Side-chain replacements in a minibinder against a HEAT repeat protein

The target is a HEAT repeat domain-containing protein from Chloroflexota.

Target sequence: MMARIEAGVLRAHRTDADPNVKRTTLEALGYCLLPEVNEALLAASKTSDAKLLASACLAMGHTCDSARWSKLVAGSLDHAVDFVRTAAVHACGELQLQSAVPQILELAMDGEPDTVSQAVWALGEIGGTDARAALYQLQGLAEKDAELSEEIEEAIATLELLSGEIDFDLMDGTDDDDPDVEDSPRRKAA

Starting binder sequence, which serves as the first baseline: MTREEVREKLDEIYDELIEEGYSPNSEEMANALQKRLTEKVGDRNRKYIVQFFFLILFFFYLNS

The two are predicted to dock like this:
């Protein structure tokens, strides 16, 4: 079943002339396990169409292939168009790109509202010492903004949940076992 | 579990539901598939479940 669905999405992306279909199918292709996805994303990354480039950034995040896409996605964090930056921030969150934390923090402090929300979310997903420090800094700055404060609290909760699972497993397995269990979605990328 | 392993389990459960008489394009199929897949692979793999169900629903949207 899934192989037919993925092939159908790829065919729609290649053959439909509607720009909205091309963008939405490209985003969906990021979830597909087809080797042709890499070629489609690379081709889309060379576009002058900002809407298609934003869809390509989102799809690159969806692949969870940070080794392949992290450089292109991070390079879009300073794009001139705001919704491209927002898509790049979201993709950095999905790819858990630790090196992007300083620039994502800047976007959370000075970005457009949608970019700020995505930057806060991305810091929670990325986690680690720098992302935690960034979220606490933003929390202090946002004390008079109830909606943003709530988003920051949710991101901190996400960060703590992901860290607690890792820390809990490490505490349980420190004496006996290798904590890198293949069936765990939190296994770090090599 | 890997994304590929979850995908394989999804396809196995789909084939089981077809043999039980579920209609391929029904809400009952989608609901049963999601429930059984979640039970089989656990909440830890929820990200992949959401991704695959997005693809399924998106594919039906494209063909409607």
């Amino acid at each position: 079943m899934m192989a037919r669905i993925e092939a159908g999405v790829l065919r729609a992306h290649r053959t439909d002339a509607d720009p909205n279909v091309k963008r939405t199918t490209l985003e969906a292709l990021g979830y597909c396990l087809l080797p042709e996805v890499n070629e489609a994303l690379l081709a889309a990354s060379k576009t002058s169409d900002a809407k298609l480039l934003a869809s390509a950034c989102l799809a690159m995040g969806h692949t969870c292939d940070s080794a392949r896409w992290s450089k292109l996605v991070a390079g879009s964090l300073d794009h001139a168009v705001d919704f491209v930056r927002t898509a790049a921030v979201h993709a950095c969150g999905e790819l858990q790109l630790q090196s992007a934390v300083p620039q994502i923090l800047e976007l959370a402090m000075d970005g457009e509202p949608d970019t700020v929300s995505q930057a806060v979310w991305a810091l929670g997903e990325i986690g680690g010492t720098d992302a935690r420090a960034a979220l606490y800094q933003l929390q202090g700055l946002a004390e008079k903004d109830a909606e943003l404060s709530e988003e920051i609290e949710e991101a901190i909760a996400t960060l703590e949940l992901l860290s607690g699972e890792i820390d809990f497993d490490l505490m349980d397995g420190t004496d006996d076992d290798d904590p890198d269990v293949e069936d765990s979605p939190r296994r770090k990328a090599a | 579990m890997t994304r590929e392993e979850v995908r394989e389990k999804l396809d196995e459960i789909y084939d089981e539901l077809i043999e039980e008489g579920y209609s391929p394009n029904s809400e009952e199929m989608a609901n049963a598939l999601q429930k059984r897949l979640t039970e089989k692979v656990g909440d830890r793999n929820r990200k992949y479940i959401v991704q695959f169900f997005f693809l399924i629903l998106f594919f039906f949207y494209l063909n409607s």

All structures and all changes in binding described here come from prediction, not from measurement.

The replacement R7N is computed to be strongly unfavorable. In the baseline, Arg7 on the binder's first helix lies against target Met2 and Leu33 and forms a salt bridge with target Glu6. With asparagine there, the binder cannot be placed reliably on the target. The short, neutral amide probably lacks the reach to cover the hydrophobic residues, and the loss of positive charge may also matter. Arg7 is kept.

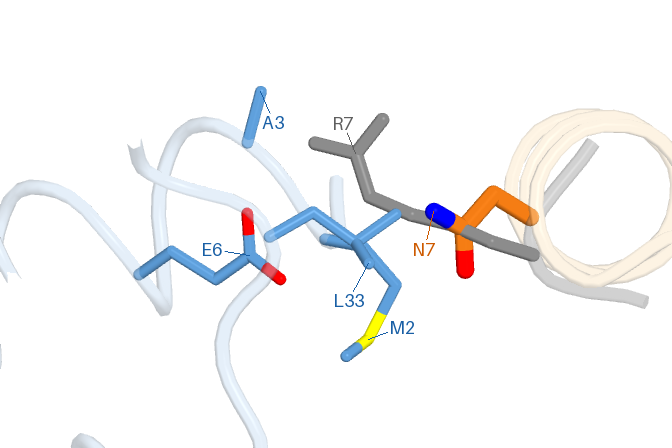
R7N near target Met2, Ala3, Glu6 and Leu33, with the old side chain in gray, the new one in orange and target residues in blue. Throughout, dashed lines are the polar contacts of just the one model drawn; a bond that most other predictions lack is treated as absent in the text.

F58S, in the third helix, gives a poorer predicted binder. Phe58 spans target Val9, Thr24, Thr25 and Ala28, whereas serine only grazes Ala28. The binder shifts, bringing its Leu10 against target Met1 and its Leu62 against target Ala12, but these gains apparently do not make up for leaving a patch rich in methyl groups uncovered. The baseline is unchanged.

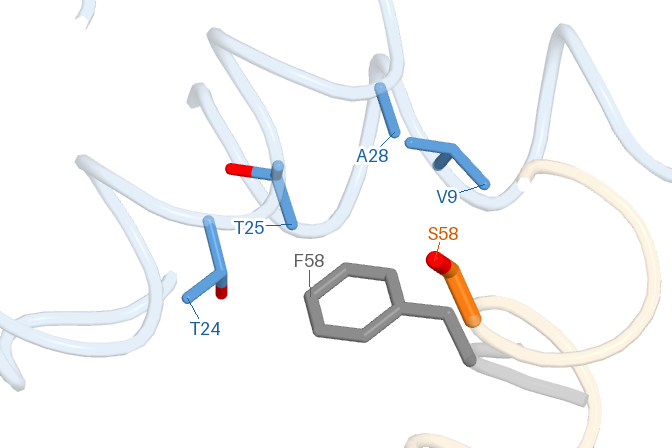
F58S with target Val9, Thr24, Thr25 and Ala28.

The variant T2V is computed to be unfavorable. Position 2 lies in the loop at the binder's N-terminus, where neither threonine nor valine makes lasting contact with the target. Elsewhere, binder Leu62 gains a contact with target Val9. The contacts do not explain the result, and Thr2 stays.

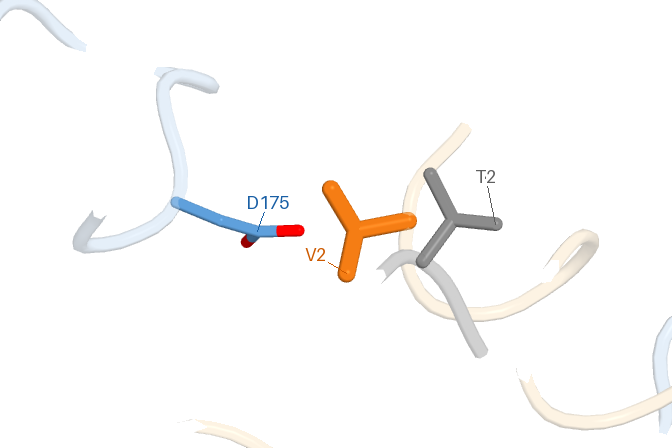
T2V with target Asp175.

Together, R3Y, L10F, L55Y and I56L make a much poorer predicted binder. In the baseline's first helix, Arg3 rests on target Tyr31 and Leu33, and Leu10 on target Met2. In its third helix, Leu55 sits among target Met2, Ala28, Tyr31 and Cys32, while Ile56 meets target Met1, Met2 and Ile5. No dependable model of the variant complex emerges. Aromatic rings in place of the leucines may crowd the space around target Met2, although no single replacement can be blamed. None is carried forward.

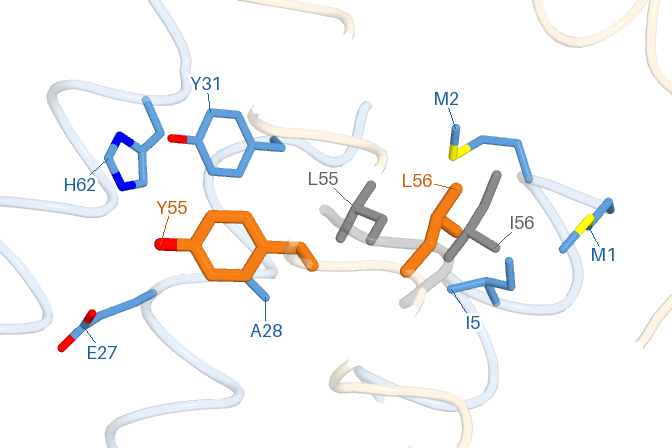
L55Y and I56L with target Met1, Met2, Ile5, Glu27, Ala28, Tyr31 and His62.

F58L is computed to be favorable. Leucine keeps the phenylalanine's contacts with target Thr24 and Thr25 and gives up those with Val9 and Ala28, while binder Leu62 moves from target Thr25 to Val21. Taken with the serine variant, this suggests that the site needs a nonpolar side chain of some size but accommodates leucine more easily than a rigid ring. This variant becomes the baseline.

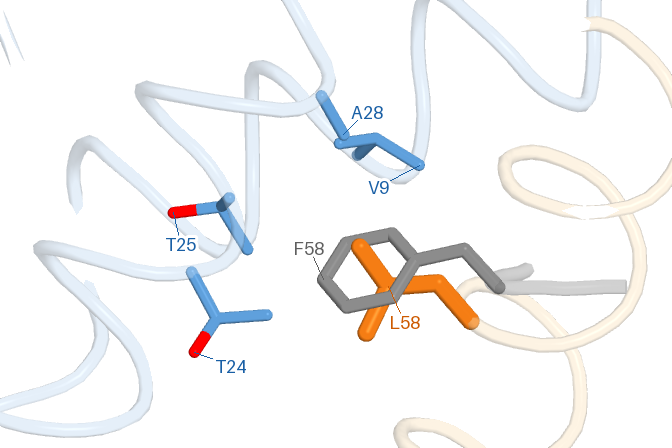
F58L with target Val9, Thr24, Thr25 and Ala28.

With F52I, in the third helix, the design is a far poorer predicted binder. Both phenylalanine and isoleucine contact target Met2, so the contacts alone do not account for the difference. One possibility is that a flat aromatic face suits the methionine's sulfur and methyl group better than a branched aliphatic chain does. Phe52 is retained.

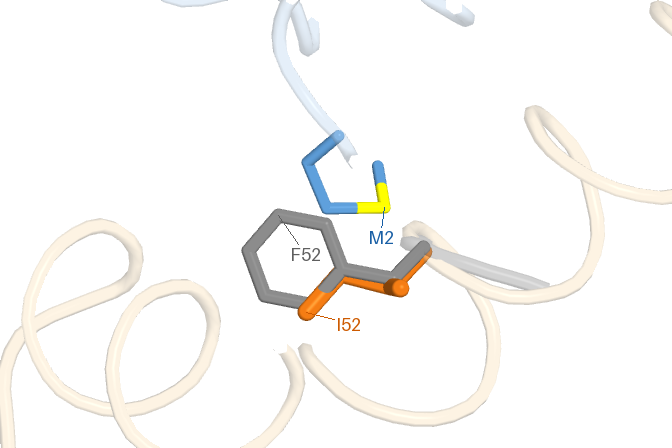
F52I with target Met2.

The combination of R3E, N45D, I56M and L62N is computed to be highly unfavorable. In the baseline, Arg3 lies against target Tyr31 and hydrogen-bonds to its backbone, and the loop residue Asn45 brushes target Glu182. Binder Ile56 covers target Met1, Met2 and Ile5, and binder Leu62 meets target Val21. The variant's position on the target is uncertain. Added negative charge near an acidic target and disturbed nonpolar packing are both plausible causes, but they cannot be separated. The baseline stands.

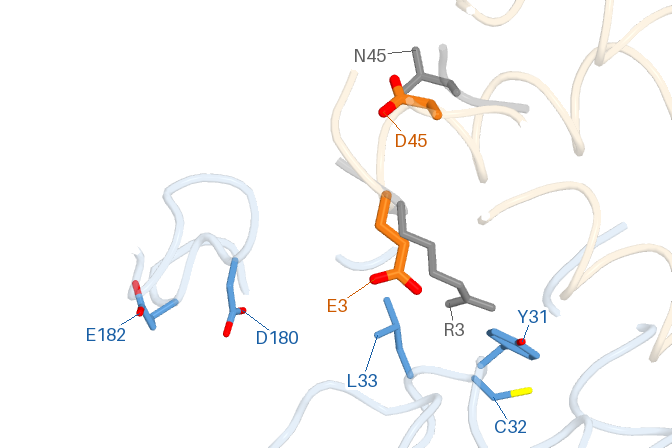
R3E and N45D with target Tyr31, Cys32, Leu33, Asp180 and Glu182.

N45Y alone yields a much poorer predicted binder. The asparagine's marginal contact with target Glu182 disappears, and tyrosine finds no stable partner. The binder also shifts, so that its Leu10 leaves target Met2 and its Asp11 loses a hydrogen bond to the backbone of target Met1. The cost seems to arise indirectly, through these losses along the first helix, and Asn45 is kept.

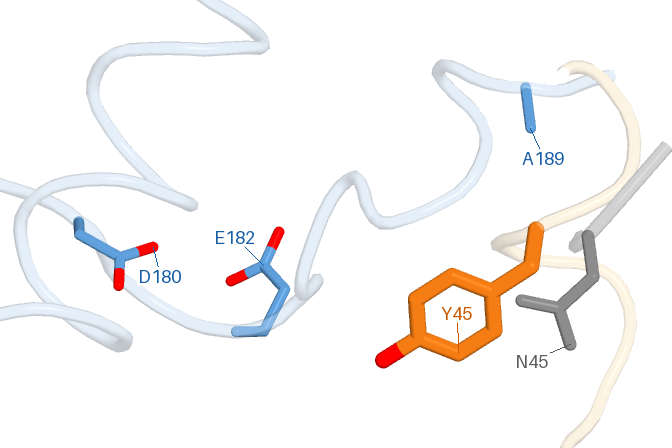
N45Y with target Asp180, Glu182 and Ala189.

Q51L, in the third helix, is computed to be strongly unfavorable. Leucine lies against target Tyr31 just as glutamine does. Farther along the helix, binder Leu58 gains target Val9, while binder Ile56 loses target Ile5. That loss may contribute, or the polar amide may be a better neighbor for the tyrosine, but the contacts do not clearly explain so large an effect. The replacement is dropped.

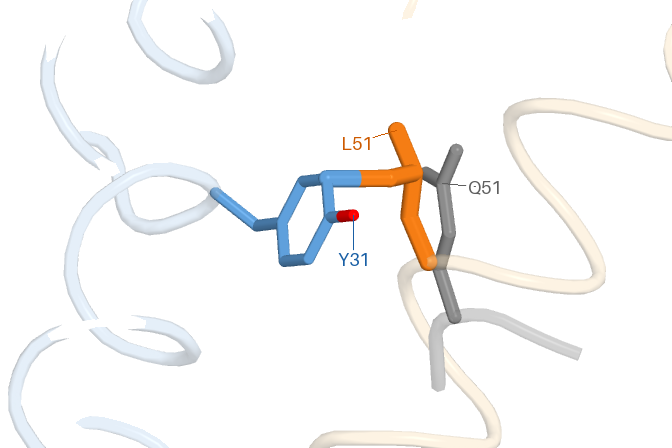
Q51L with target Tyr31.

Y14F leaves predicted binding essentially unchanged. Tyr14, in the first helix, touches target Met1, and phenylalanine touches both Met1 and Ile5. As the binder repositions, its Phe60 reaches target Met1 and its Leu55 loses target Met2. Gains and losses may cancel, and the hydroxyl appears dispensable. The baseline keeps Tyr14.

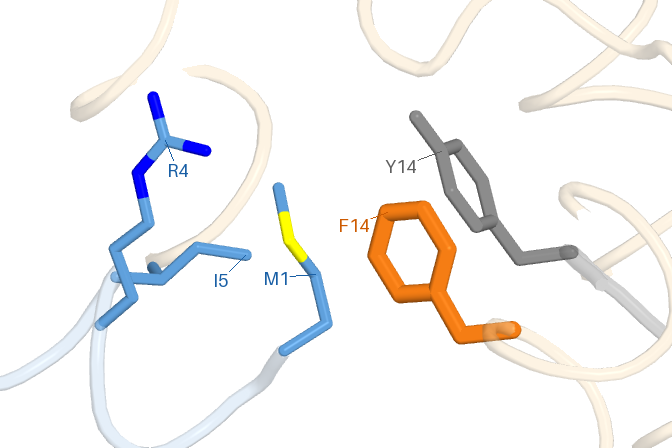
Y14F with target Met1, Arg4 and Ile5.

A variant carrying T2D, Y14I, L58V and L62P is a far poorer predicted binder. In the binder, Asp2 still has no lasting target contact, Ile14 still meets target Met1, and Pro62 still meets target Val21. Val58 adds target Val9 and Ala28 to the leucine's Thr24 and Thr25, and binder Phe54 gains target Glu27, but binder Asp11 loses its hydrogen bond to the target Met1 backbone. Proline and the beta-branched residues may strain the helices despite the added contacts, although their separate effects are unknown. All four replacements are discarded.

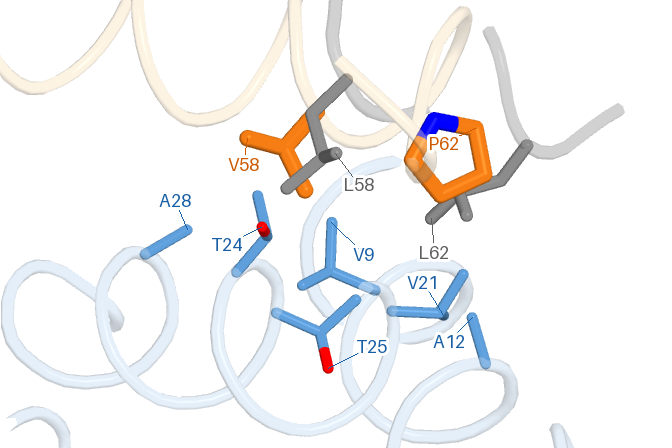
L58V and L62P with target Val9, Ala12, Val21, Thr24, Thr25 and Ala28.

L10F, L33F, N45Y and L62R are computed to be very unfavorable as a set. In the baseline, Leu10 contacts target Met2 and Leu62 contacts target Val21. The binder's own Leu33, in its second helix, only skims target Met1, as its Asn45 does target Glu182. The variant has no well-defined binding mode. N45Y is already damaging alone, and extra bulk near the methionines or a charge beside the valine could add to the cost. The baseline is retained.

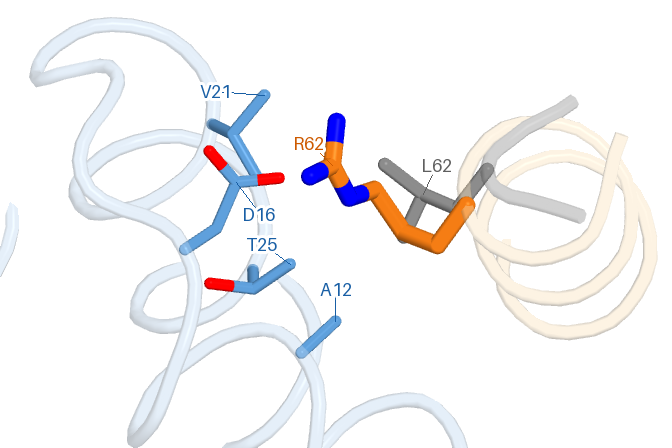
L62R with target Ala12, Asp16, Val21 and Thr25, the variant superimposed on the baseline's pose.

Combining R44M, Y48F, L55F and L62K produces a much poorer predicted binder. Before replacement, the binder's loop residue Arg44 makes only glancing contact with target Glu182, and its Tyr48 has no consistent target partner. Binder Leu55 is set against target Met2, Ala28 and Cys32, and binder Leu62 against target Val21. The new complex is too uncertain for contacts to be assigned. As in the variant containing L55Y, a ring may be too large for position 55, but neither aromatic replacement is tested alone. This set is not adopted.

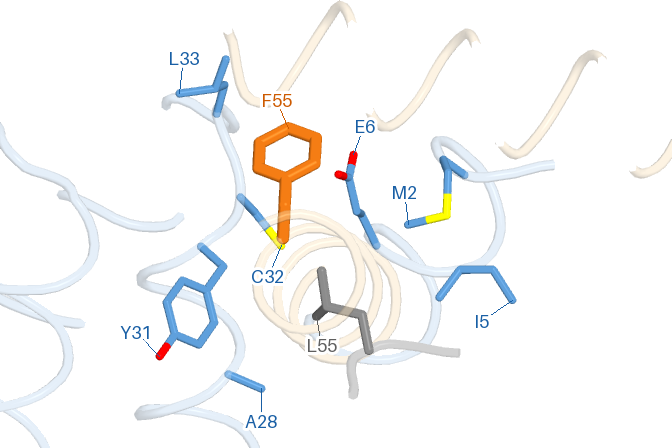
L55F with target Met2, Ile5, Glu6, Ala28, Tyr31, Cys32 and Leu33, the variant superimposed on the baseline's pose.

R44L is computed to be about neutral. Arginine at this loop position scarcely reaches target Glu182, and leucine makes no persistent target contact, which suggests that the opposite charges contribute little here. Arg44 remains in the baseline.

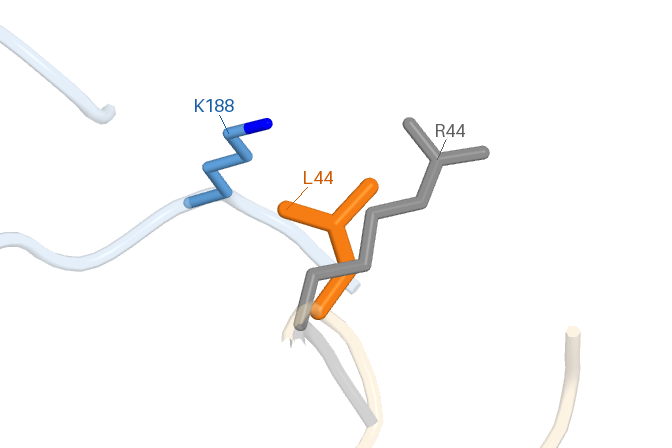
R44L with target Lys188, the baseline binder superimposed on the variant's pose.

Predicted binding is about the same with F59Y. Either ring at this third-helix position lies over target Ile5 and Gly8, where the glycine's lack of a side chain leaves room for a flat group. The added hydroxyl appears to be tolerated without benefit, and Phe59 is kept.

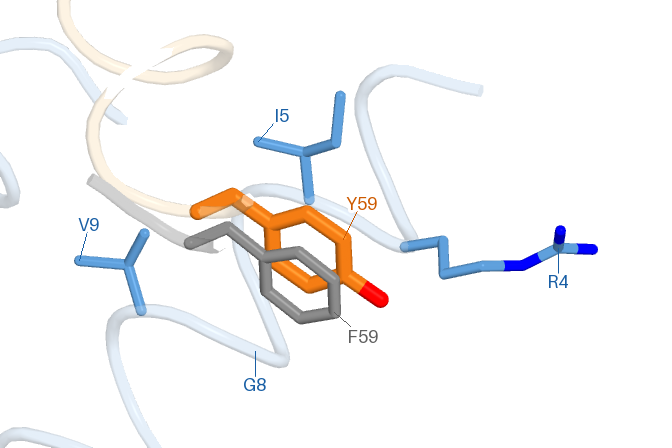
F59Y with target Arg4, Ile5, Gly8 and Val9.

The variant with R3K, R7K, R44A and F54Y is a better predicted binder. Lys3 preserves the hydrogen bond to the backbone of target Tyr31, but its side chain rests on target Leu33 instead of Tyr31. Lys7 keeps target Met2, gains target Leu33 and lacks the arginine's salt bridge with target Glu6. Ala44 gives up the faint contact with target Glu182, and Tyr54 sits on target Ala28 and Tyr31 as the phenylalanine does.

Elsewhere in this variant, binder Phe52 also reaches target Leu33, while binder Asp11, Leu58 and Leu62 lose their packing against target Met2, Thr25 and Val21, respectively. Closer enclosure of target Leu33 is a plausible source of the gain, though no individual replacement can be credited. The salt bridge appears unnecessary in this setting, so the cost of R7N more likely reflects lost length or positive charge in general. All four replacements enter the baseline.

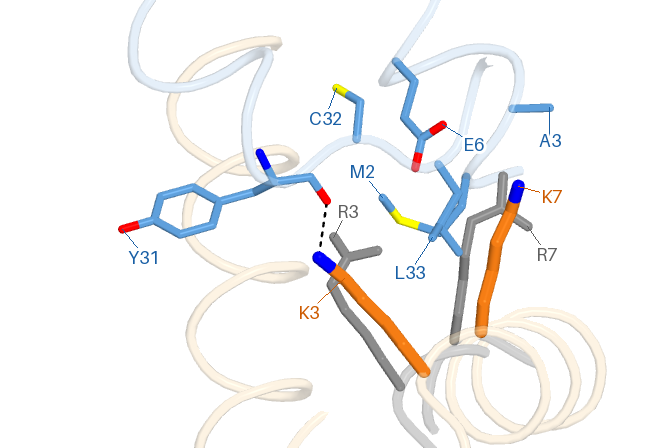
R7K and R3K with target Met2, Ala3, Glu6, Tyr31, Cys32 and Leu33.

D11I, Q51L, I56L and F59Y together are computed to be strongly unfavorable. In the baseline, Asp11 hydrogen-bonds to the backbone of target Met1 and Met2, Gln51 meets target Tyr31, Ile56 meets target Met2 and Ile5, and Phe59 covers target Ile5 and Gly8. No trustworthy arrangement is found for the variant. An isoleucine side chain cannot make the aspartate's hydrogen bonds, but Q51L is very costly by itself and F59Y is neutral by itself, so the roles of D11I and I56L remain unresolved. The baseline is unchanged.

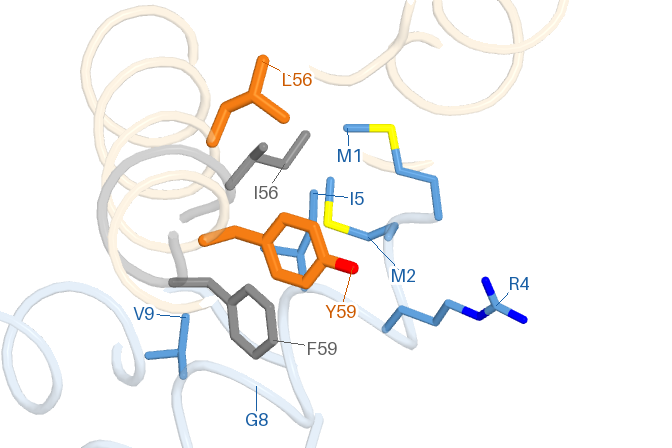
F59Y and I56L with target Met1, Met2, Arg4, Ile5, Gly8 and Val9.

The best design overall carries R3K, R7K, R44A, F54Y and F58L. It is a far better predicted binder than the starting design, and its interface is modelled with confidence.

Final binder sequence: MTKEEVKEKLDEIYDELIEEGYSPNSEEMANALQKRLTEKVGDANRKYIVQFFYLILLFFYLNS

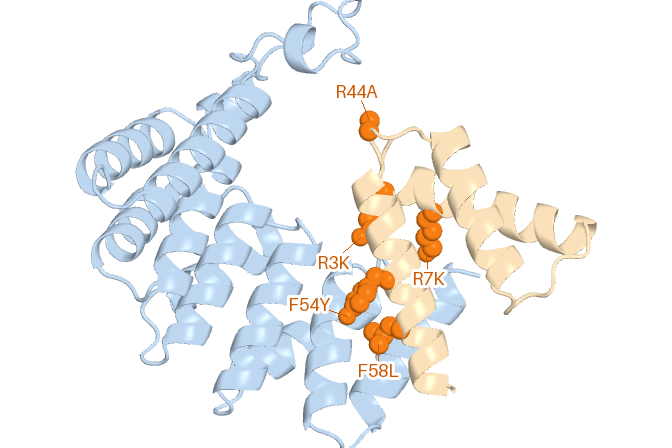
The whole final complex, with the target in pale blue, the binder in pale orange and the side chains that differ from the start as orange spheres.

The predictions favor a binder whose first and third helices enclose target Met2 and the nearby surface from Ala28 to Leu33. On the first helix, this means long, positively charged side chains at positions 3 and 7, where lysines join Glu4 against target Leu33 and Lys3 bonds to the target Tyr31 backbone. Leu10 lies on target Met2, Asp11 accepts hydrogen bonds from the target's N-terminal backbone, and either tyrosine or phenylalanine at position 14 covers target Met1. On the third helix, the favored pattern is glutamine at 51, phenylalanine at 52, an aromatic ring at 54, aliphatic Leu55 and Ile56 beside target Met2, leucine at 58 against target Thr24, and phenylalanine or tyrosine at 59 over target Ile5 and Gly8. Loop position 44 tolerates change.

The predictions argue against short polar residues at binder positions 7 and 58, leucine at 51 and isoleucine at 52. They also disfavor valine at 2 and tyrosine at 45, although those positions hardly engage the target. With less certainty, because the evidence comes from combined replacements, they discourage aromatic bulk at 10 and 55, removal of Asp11, and proline or polar and charged residues at 62. Predicted binding appears to depend more on the fit of each side chain than on added hydrophobicity or a wider spread of contacts.